# Worked Steps at an Antibody–Toxin Interface

How does an antibody hold a surface that is greasy in the middle and charged at the rim? This toxin of the RelE/StbE family, from Archaea, poses that problem.

Target: MSFDIVLTAESEKFIKKCDKQIRNRIIKSLRKLEKEPESGKPLTSILTGLWSLRIGGYRAIYQIKNSELIVVVIKIGHRKNVY

The site centers on a strand, D4 to L7, with I70 and V72 nearby. Helix residues E12, K16, R31 and E34 add charge around it. A binder must cover the greasy part without stranding polar groups.

Starting design, VH then VL: VH: QVQLQESGPGLVKPSETLSLTCTVSGGSSSGINISWGWIRQPPGKGLEWIGSIDDDGSTNYNPSLKSRVTISVDTSKNQFSLKMNSMTAADTAVYYCARLTSISFLYLGGQYTTYVEYWGQGTLVTVSS VL: QSALTQPPSVSGAPGQRVAISCTGSSANSGASNYVHWYQQLPRTAPKLLIYGTRHRPSGVPDRFSGSQSGTSASLVITGLQPEDEADYFCQSYDSSTRSSVFGTGTKVTVL

Here is the predicted structure of the unmutated complex.
């Protein structure tokens, strides 16, 4: 069962501003969620229902919509600042 | 749930301007790339996209209607509007307001699309003297 | 500019499978290849049925499915039910002109 990865405007802008090597690494890491959407870490407290994927020095916050077979990447940022 | 309600006159005379307002209520479930649109459907016929306005005020119109159409938004009232000049009998239709969602699928190079996530109930506008 | 082409009608008995084609999207236009589908029950507003070619919003039964091959997309209804009798429209989006294009519409009749 394969998911499609959907980017928010904020996530898309972040990726477009990255240099090519960083952008490609982020894209490759996000594509792993197509087959394994639960490979990240589920978040708790006020962020319950969201997930986090570590990508080197970066972190993506995402939501899994299982019935729709999509992963929505809500925000991407530097690991210390993305929450 | 997001709800959209059209309001405005149901009868417009030829050559006059149609003015419709859409009132938006309820919260957004997950739409981050949201825009507001108008679509019409002549009785017994198909759907025709009129145009849209993004949250930053950028507008995009159906080229065949562009010279006659203005879409605007009033965020303080949760409303957006359609004005269409020089109405004719061919403009008789049900007019729908819409909340549009744009999604960007992950690709090298990027690509996005837009679909209608929520439709208003529609309002019939008849152009007759 | 021009509408996407759909068959004017399709029909099936309850429990059967029907398919609706949507043609006219082009990879060469710079437009998204993704197709969206709407269901319009008699005398009601359209409702989103499928987005991004194959994705069902919450609340849409899994008997509705979508796919795409080349410039042609397909909506399939399996296990056809009387309440599926409606008009169905496809829609594409051209990001270079920021314009939506609807299909010509298909009436599904349940026999």
């Amino acid at each position: 069962m394969s998911f499609d990865i959907v980017l928010t405007a904020e996530s898309e802008k972040f990726i477009k501003k990255c240099d090519k090597q960083i952008r490609n690494r982020i894209i490759k890491s996000l594509r792993k969620l197509e087959k394994e959407p639960e490979s990240g870490k589920p978040l708790t407290s006020i962020l319950t229902g969201l997930w986090s994927l570590r990508i080197g020095g970066y972190r993506a916050i995402y939501q899994i919509k299982n019935s729709e077979l999509i992963v929505v990447v809500i925000k991407i940022g530097h690991r210390k600042n993305v929450y | 749930q997001v709800q959209l309600q059209e309001s405005g006159p149901g009868l417009v005379k030829p050559s006059e301007t149609l003015s419709l307002t859409c009132t938006v209520s309820g919260g957004s479930s997950s739409g981050i790339n949201i825009s507001w649109g108008w679509i019409r459907q002549p009785p017994g016929k198909g759907l025709e996209w009129i145009g849209s306005i993004d949250d930053d005020g950028s507008t995009n119109y159906n080229p065949s209607l562009k010279s006659r159409v203005t879409i605007s938004v009033d965020t303080s009232k949760n409303q957006f509007s359609l004005k269409m000049n020089s109405m004719t009998a061919a403009d008789t239709a049900v007019y729908y307001c819409a909340r549009l969602t744009s999604i960007s699928f992950l690709y090298l190079g990027g690509q996005y699309t837009t679909y209608v996530e929520y439709w208003g109930q529609g309002t019939l506008v008849t152009v007759s003297s | 500019q021009s509408a996407l082409t759909q068959p004017p009608s399709v029909s099936g008995a309850p429990g059967q499978r029907v398919a609706i084609s949507c043609t006219g999207s082009s990879a060469n236009s710079g437009a998204s290849n993704y197709v969206h589908w709407y269901q319009q029950l008699p005398r009601t507003a359209p409702k989103l049925l499928i987005y991004g070619t194959r994705h069902r919003p919450s609340g849409v039964p899994d008997r509705f499915s979508g796919s795409q091959s080349g410039t042609s997309a397909s909506l399939v209804i399996t296990g056809l039910q009387p309440e599926d009798e409606a008009d169905y429209f496809c829609q594409s989006y051209d990001s270079s002109t920021r314009s939506s294009v609807f299909g010509t519409g298909t009436k599904v009749t349940v026999l």

Residues are numbered sequentially along each chain. Structures and outcomes alike come from a prediction model, not from measurement, and real binding may differ.

## 1. VH position 110

Q: Position 110 lies in CDR-H3. What does the swap G110->F do to the starting design?

A: It brings a large predicted gain, and F110 enters the working design. VH G110 has no steady contact with the target; VH F110 rests against target L7, E12, I15 and K16. Nearby, VH L106 gives up packing on target L7 and R31, but its backbone gains an H-bond to R31. The likely reason is size: a broad aromatic ring covers surface that glycine leaves open.

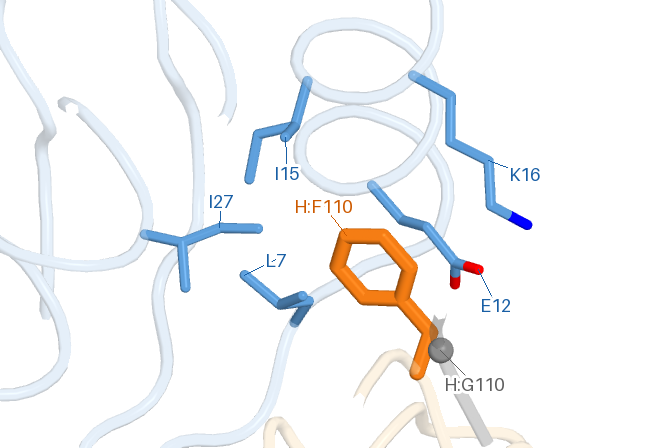
VH G110->F near target L7, E12, I15, K16 and I27, with the old side chain gray, the new one orange and the target blue. The close-ups each come from a single predicted structure, whose polar contacts are dashed; the text counts only contacts that most of the models share.

## 2. VH position 32

Q: In CDR-H1, one hydrophobic residue replaces another: I32->F. Does the shape matter?

A: The swapped design ranks better, so F32 is kept. VH I32 only grazes target V72, whereas VH F32 reaches V6, L7, T8 and V72. The neighboring VH G31 also forms a backbone-to-backbone H-bond with target A9. The larger, flat ring probably covers more of this greasy patch.

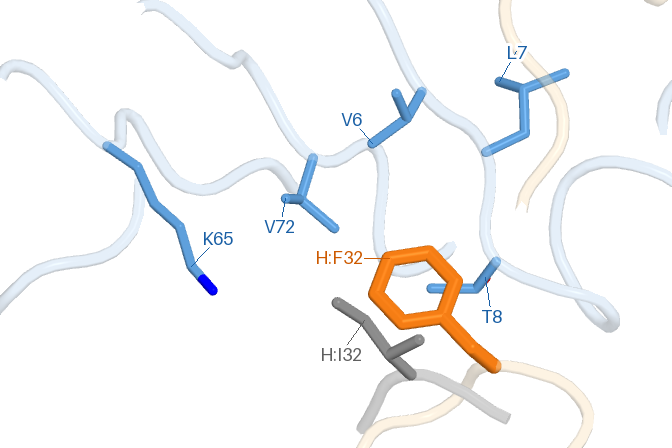
VH I32->F beside target V6, L7, T8, K65 and V72.

## 3. VH position 105

Q: Back in CDR-H3, what follows from F105->P?

A: The modelled interaction gets much weaker, and the working design keeps F105. VH F105 sits against target D4 and V6; VH P105 merely brushes I5 and V6. New packing by VH L106 on target L7 and by VH F110 on target R23 does not make up for it. Proline is smaller and has no aromatic ring, which may explain the lost cover.

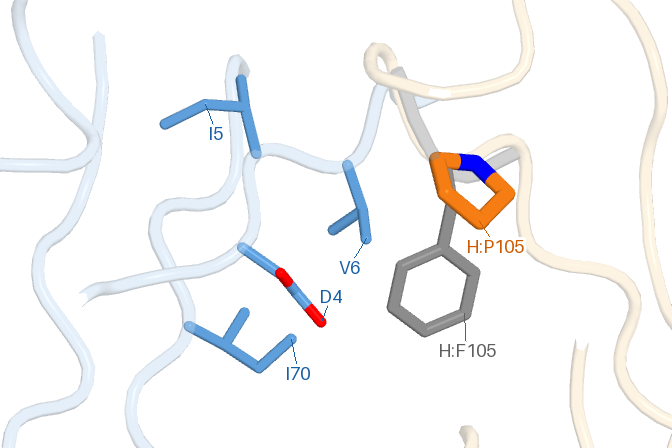
VH F105->P near target D4, I5, V6 and I70.

## 4. VH positions 31, 106 and 107

Q: Three swaps arrive together: G31->R in CDR-H1, with L106->Y and Y107->R in CDR-H3. What is their joint effect?

A: A predicted loss; all three are dropped. VH R31 keeps the backbone H-bond with target A9 and adds packing on T8 and I74. VH Y106 keeps its backbone H-bond with target I5 but loses packing on I5 and L30, and its backbone H-bond to target R31. VH R107 has no steady contact. Placing arginine near target R31 may be unfavorable, since like charges repel, but the trio cannot be split into shares of blame.

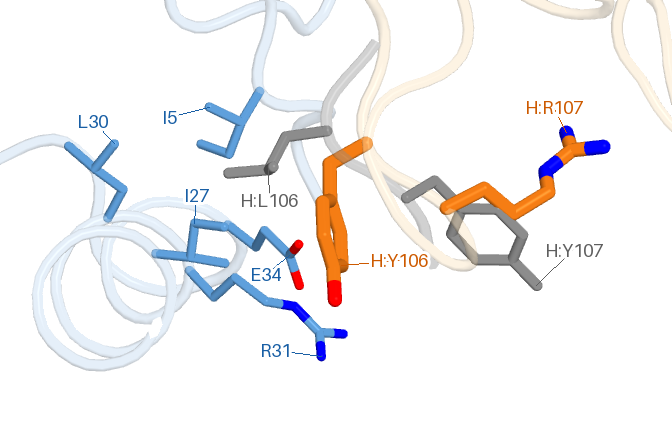
VH L106->Y and Y107->R near target I5, I27, L30, R31 and E34.

## 5. VH position 107

Q: Now position 107 changes alone, Y107->V. Is the tyrosine needed?

A: The prediction barely moves, and the working design stays as it is. Both VH Y107 and VH V107 only skim target R31. Elsewhere VH F110 loses its packing on target E12. A side chain with so little contact probably has little to lose.

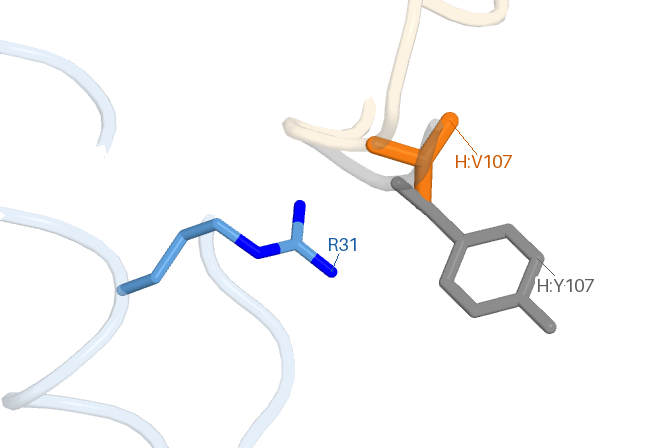
VH Y107->V near target R31.

## 6. VH positions 32, 33 and 107

Q: What if CDR-H1 takes F32->S and N33->W while CDR-H3 takes Y107->D?

A: The design ranks far worse, and none of the three is carried forward. VH S32 loses every contact that F32 makes with target V6, L7, T8 and V72. VH W33 does pack on target A9, and VH D107 forms a salt bridge with target R31, though it also lies near the like charges of D4 and E34. The backbone H-bond between VH G31 and target A9 disappears. Small, polar serine seems a poor cover for a greasy patch, but the swaps are not tested separately.

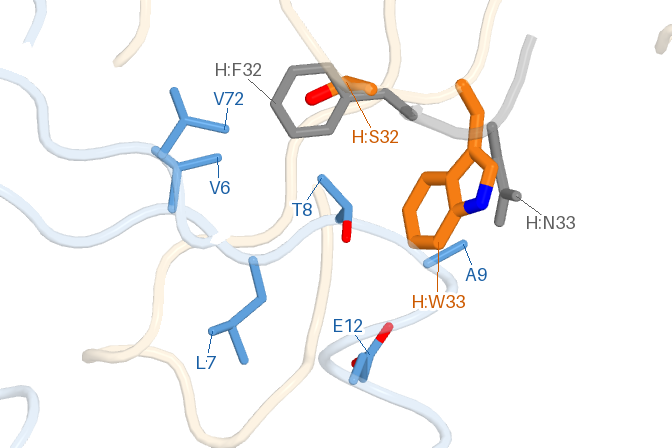
VH F32->S and N33->W near target V6, L7, T8, A9, E12 and V72.

## 7. VL position 51

Q: Position 51 is a framework residue beside CDR-L2. Can Y51->T keep a hydroxyl and still serve?

A: No: a large predicted loss, and Y51 stays. VL Y51 H-bonds to target E68 and packs on E68 and I70; VL T51 holds neither. Across the interface, VH G31 loses its backbone H-bond with target A9, and VH S104 its H-bond to E12. Threonine is much smaller and lacks a ring, a likely reason the contact fails.

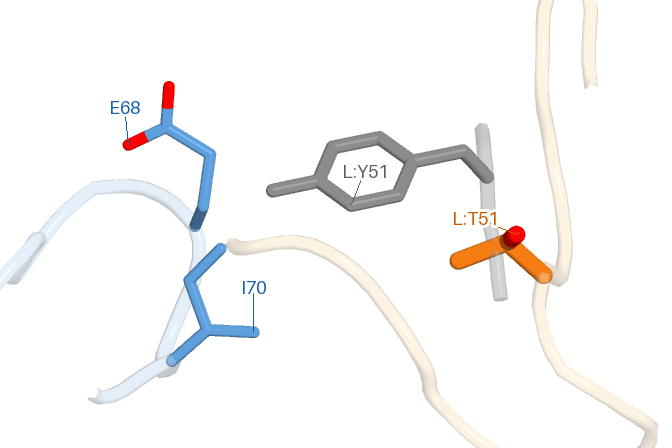
VL Y51->T near target E68 and I70.

## 8. VH position 106

Q: L106->Q, in CDR-H3, trades a greasy side chain for a polar one of similar length. What happens?

A: The modelled interaction weakens greatly, and L106 remains. VH Q106 keeps the backbone H-bond with target I5 and packing on I5 and I27. It loses packing on L30 and R31, plus the backbone H-bond to R31. A polar amide is probably ill at ease among these hydrophobic residues.

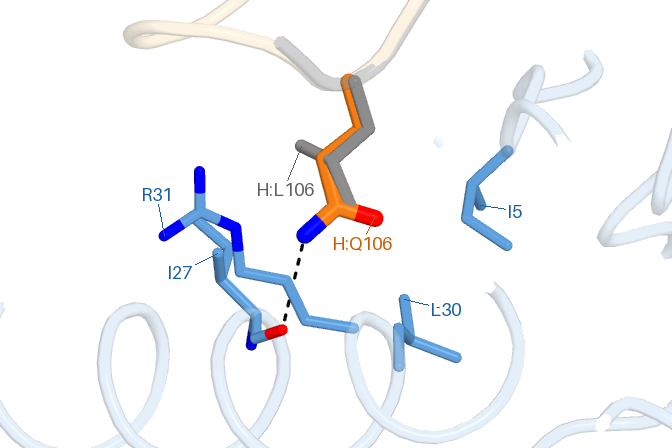
VH L106->Q near target I5, I27, L30 and R31.

## 9. VL position 56

Q: In CDR-L2, R56->P removes a positive charge. Is it missed?

A: Not noticeably: the two designs rank about level, and the working design is unchanged. VL R56 and VL P56 alike just graze target S67 and E68, so the charge appears to do little here.

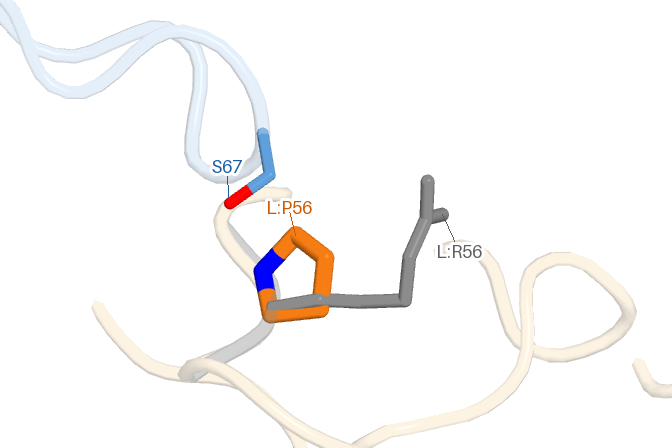
VL R56->P near target S67.

## 10. VL position 51 again

Q: If threonine is too small and polar, does the greasier Y51->I do better?

A: It also ranks far worse than the working design, which keeps Y51. VL I51 has no steady contact, so the H-bond to target E68 and the packing on E68 and I70 both go. VH F32 loses packing on target L7 and T8 as well. Greasiness alone seems insufficient; isoleucine, like threonine, lacks the aromatic ring.

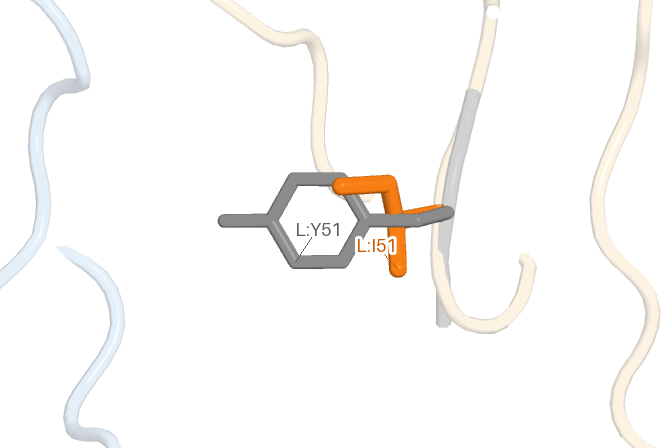
VL Y51->I, with the old binder laid onto the new pose and no target residue close enough to be drawn.

## 11. VH positions 32 and 106, VL position 51

Q: What comes of F32->L and L106->F in VH, combined with Y51->E in VL?

A: A large predicted loss, and all three are set aside. The model gives no reliable placement for the swapped residues, so there are no new contacts to read. VL E51 would put a negative charge where Y51 meets target E68, a plausible source of repulsion, but the separate effects remain unknown.

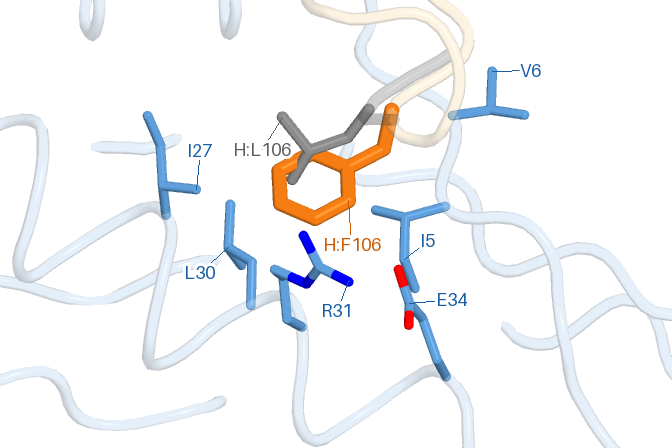
VH L106->F near target I5, V6, I27, L30, R31 and E34.

## 12. VH positions 31, 104 and 108

Q: G31->P in CDR-H1 joins S104->I and L108->P in CDR-H3. Where does this lead?

A: To a predicted gain; all three swaps join the working design. VH P31 loses the backbone H-bond with target A9. VH I104 keeps its backbone H-bond with target L7 and trades an H-bond to E12 for packing on L7 and E12. VH P108 has no steady contact. Elsewhere, VH L106 regains target L7, Y107 packs on R31, and Y112 H-bonds to E12, while F32 lets go of L7 and T8. Greasy isoleucine plausibly suits L7, but the gain belongs to the set.

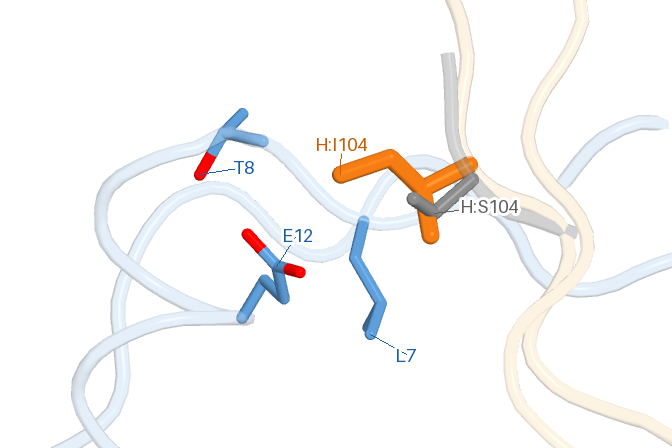
VH S104->I near target L7, T8 and E12.

## 13. VH position 33

Q: Does a larger CDR-H1 side chain, N33->Y, help?

A: It ranks about the same, so N33 stays. VH N33 just grazes target A9; VH Y33 packs on A9 and K13 and H-bonds to E12. VH P31 also recovers a backbone H-bond with A9. These added contacts do not explain the flat result.

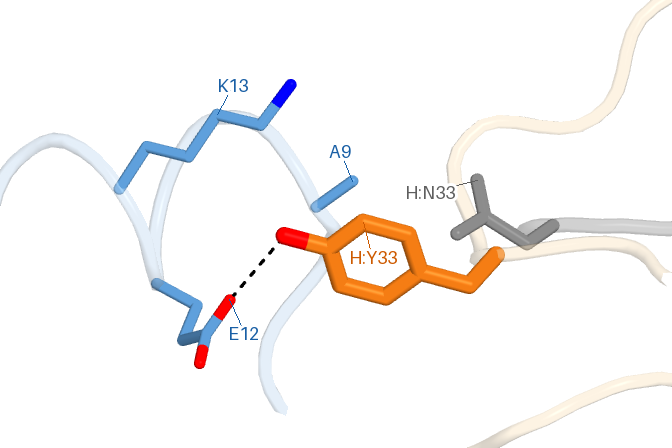
VH N33->Y near target A9, E12 and K13.

## 14. VH position 112, VL positions 51 and 56

Q: Y112->I in CDR-H3 is paired with Y51->F and R56->N in VL. Are the hydroxyls essential?

A: The trio leaves the prediction about level, and the working design is retained. VH I112 loses H-bonds to target E12 and K16 and packing on E12. VL F51 loses the H-bond to E68 but still packs on E68 and I70. VL N56 only skims S67 and E68, as R56 does. The retained ring may matter more than the hydroxyl at VL 51, though offsetting effects cannot be excluded.

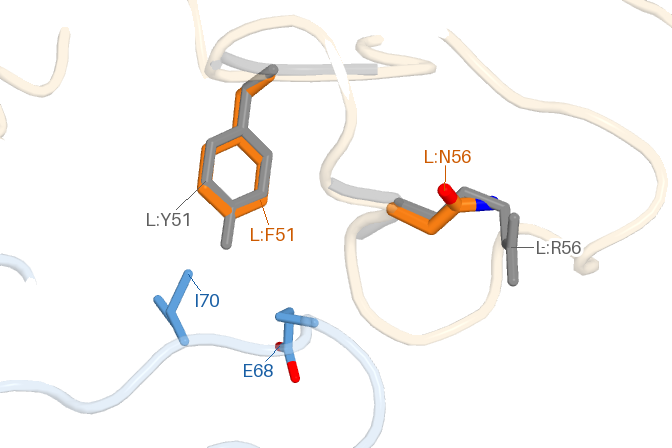
VL Y51->F and R56->N near target E68 and I70.

## 15. VL position 55

Q: In CDR-L2, can H55->F replace polarity with a larger ring?

A: The modelled interaction becomes far weaker, and H55 stays. VL H55 H-bonds to target D4 and to the backbone of E68, and packs on D4, L69 and I70. VL F55 packs on D4, E68 and I70 but makes neither H-bond. VL R54 also loses its H-bond to the backbone of S2. Phenylalanine cannot H-bond through its side chain, which probably leaves polar groups unsatisfied.

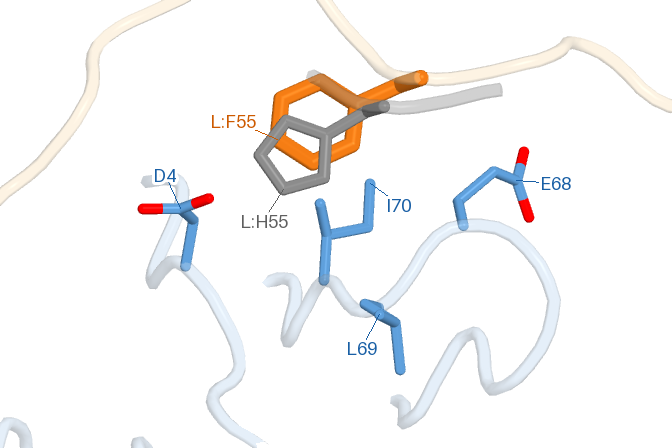
VL H55->F near target D4, E68, L69 and I70.

## What this target wants from a binder

The overall best is the working design from step 12, which carries G31->P, I32->F, S104->I, L108->P and G110->F in VH. It is predicted to rank far better than the start.

Final design, VH then VL: VH: QVQLQESGPGLVKPSETLSLTCTVSGGSSSPFNISWGWIRQPPGKGLEWIGSIDDDGSTNYNPSLKSRVTISVDTSKNQFSLKMNSMTAADTAVYYCARLTSIIFLYPGFQYTTYVEYWGQGTLVTVSS VL: QSALTQPPSVSGAPGQRVAISCTGSSANSGASNYVHWYQQLPRTAPKLLIYGTRHRPSGVPDRFSGSQSGTSASLVITGLQPEDEADYFCQSYDSSTRSSVFGTGTKVTVL

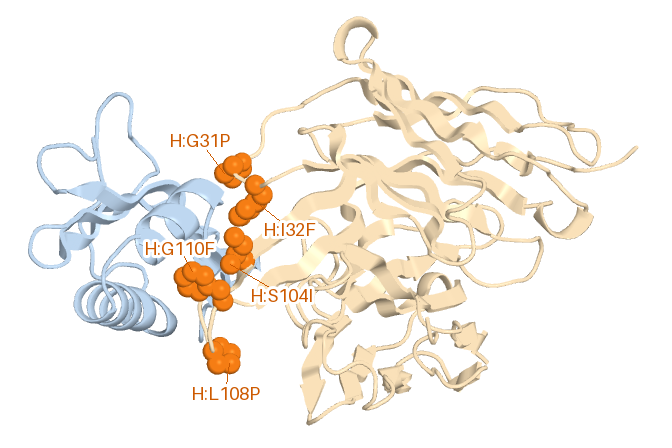
The whole final complex, with the target pale blue, the binder pale orange and the side chains that differ from the start as orange spheres.

The predictions favor aromatic cover at VH 32, 105 and 110: phenylalanine at 32 over isoleucine, at 105 over proline, at 110 over glycine. At VH 106 they favor leucine, facing target I5, L7, I27 and L30. Glutamine there is costly by itself; tyrosine and phenylalanine appear only in losing combinations.

On VL, position 51 wants an aromatic ring against target E68 and I70. Threonine and isoleucine both fail, while phenylalanine is tolerated within a trio. Position 55 favors histidine, which can H-bond near D4 and E68. VL R54 forms a salt bridge with D4 and is never varied, so keeping it is simply prudent.

VH 33 and 107 and VL 56 tolerate the single swaps tried, so they offer room for other needs. The shares of VH P31, I104 and P108 remain unresolved. The things to avoid are small or polar side chains over the greasy center, loss of the ring at VL 51, and loss of H-bonding ability at VL 55. Extra contacts alone do not promise a better predicted design, as VH N33->Y shows.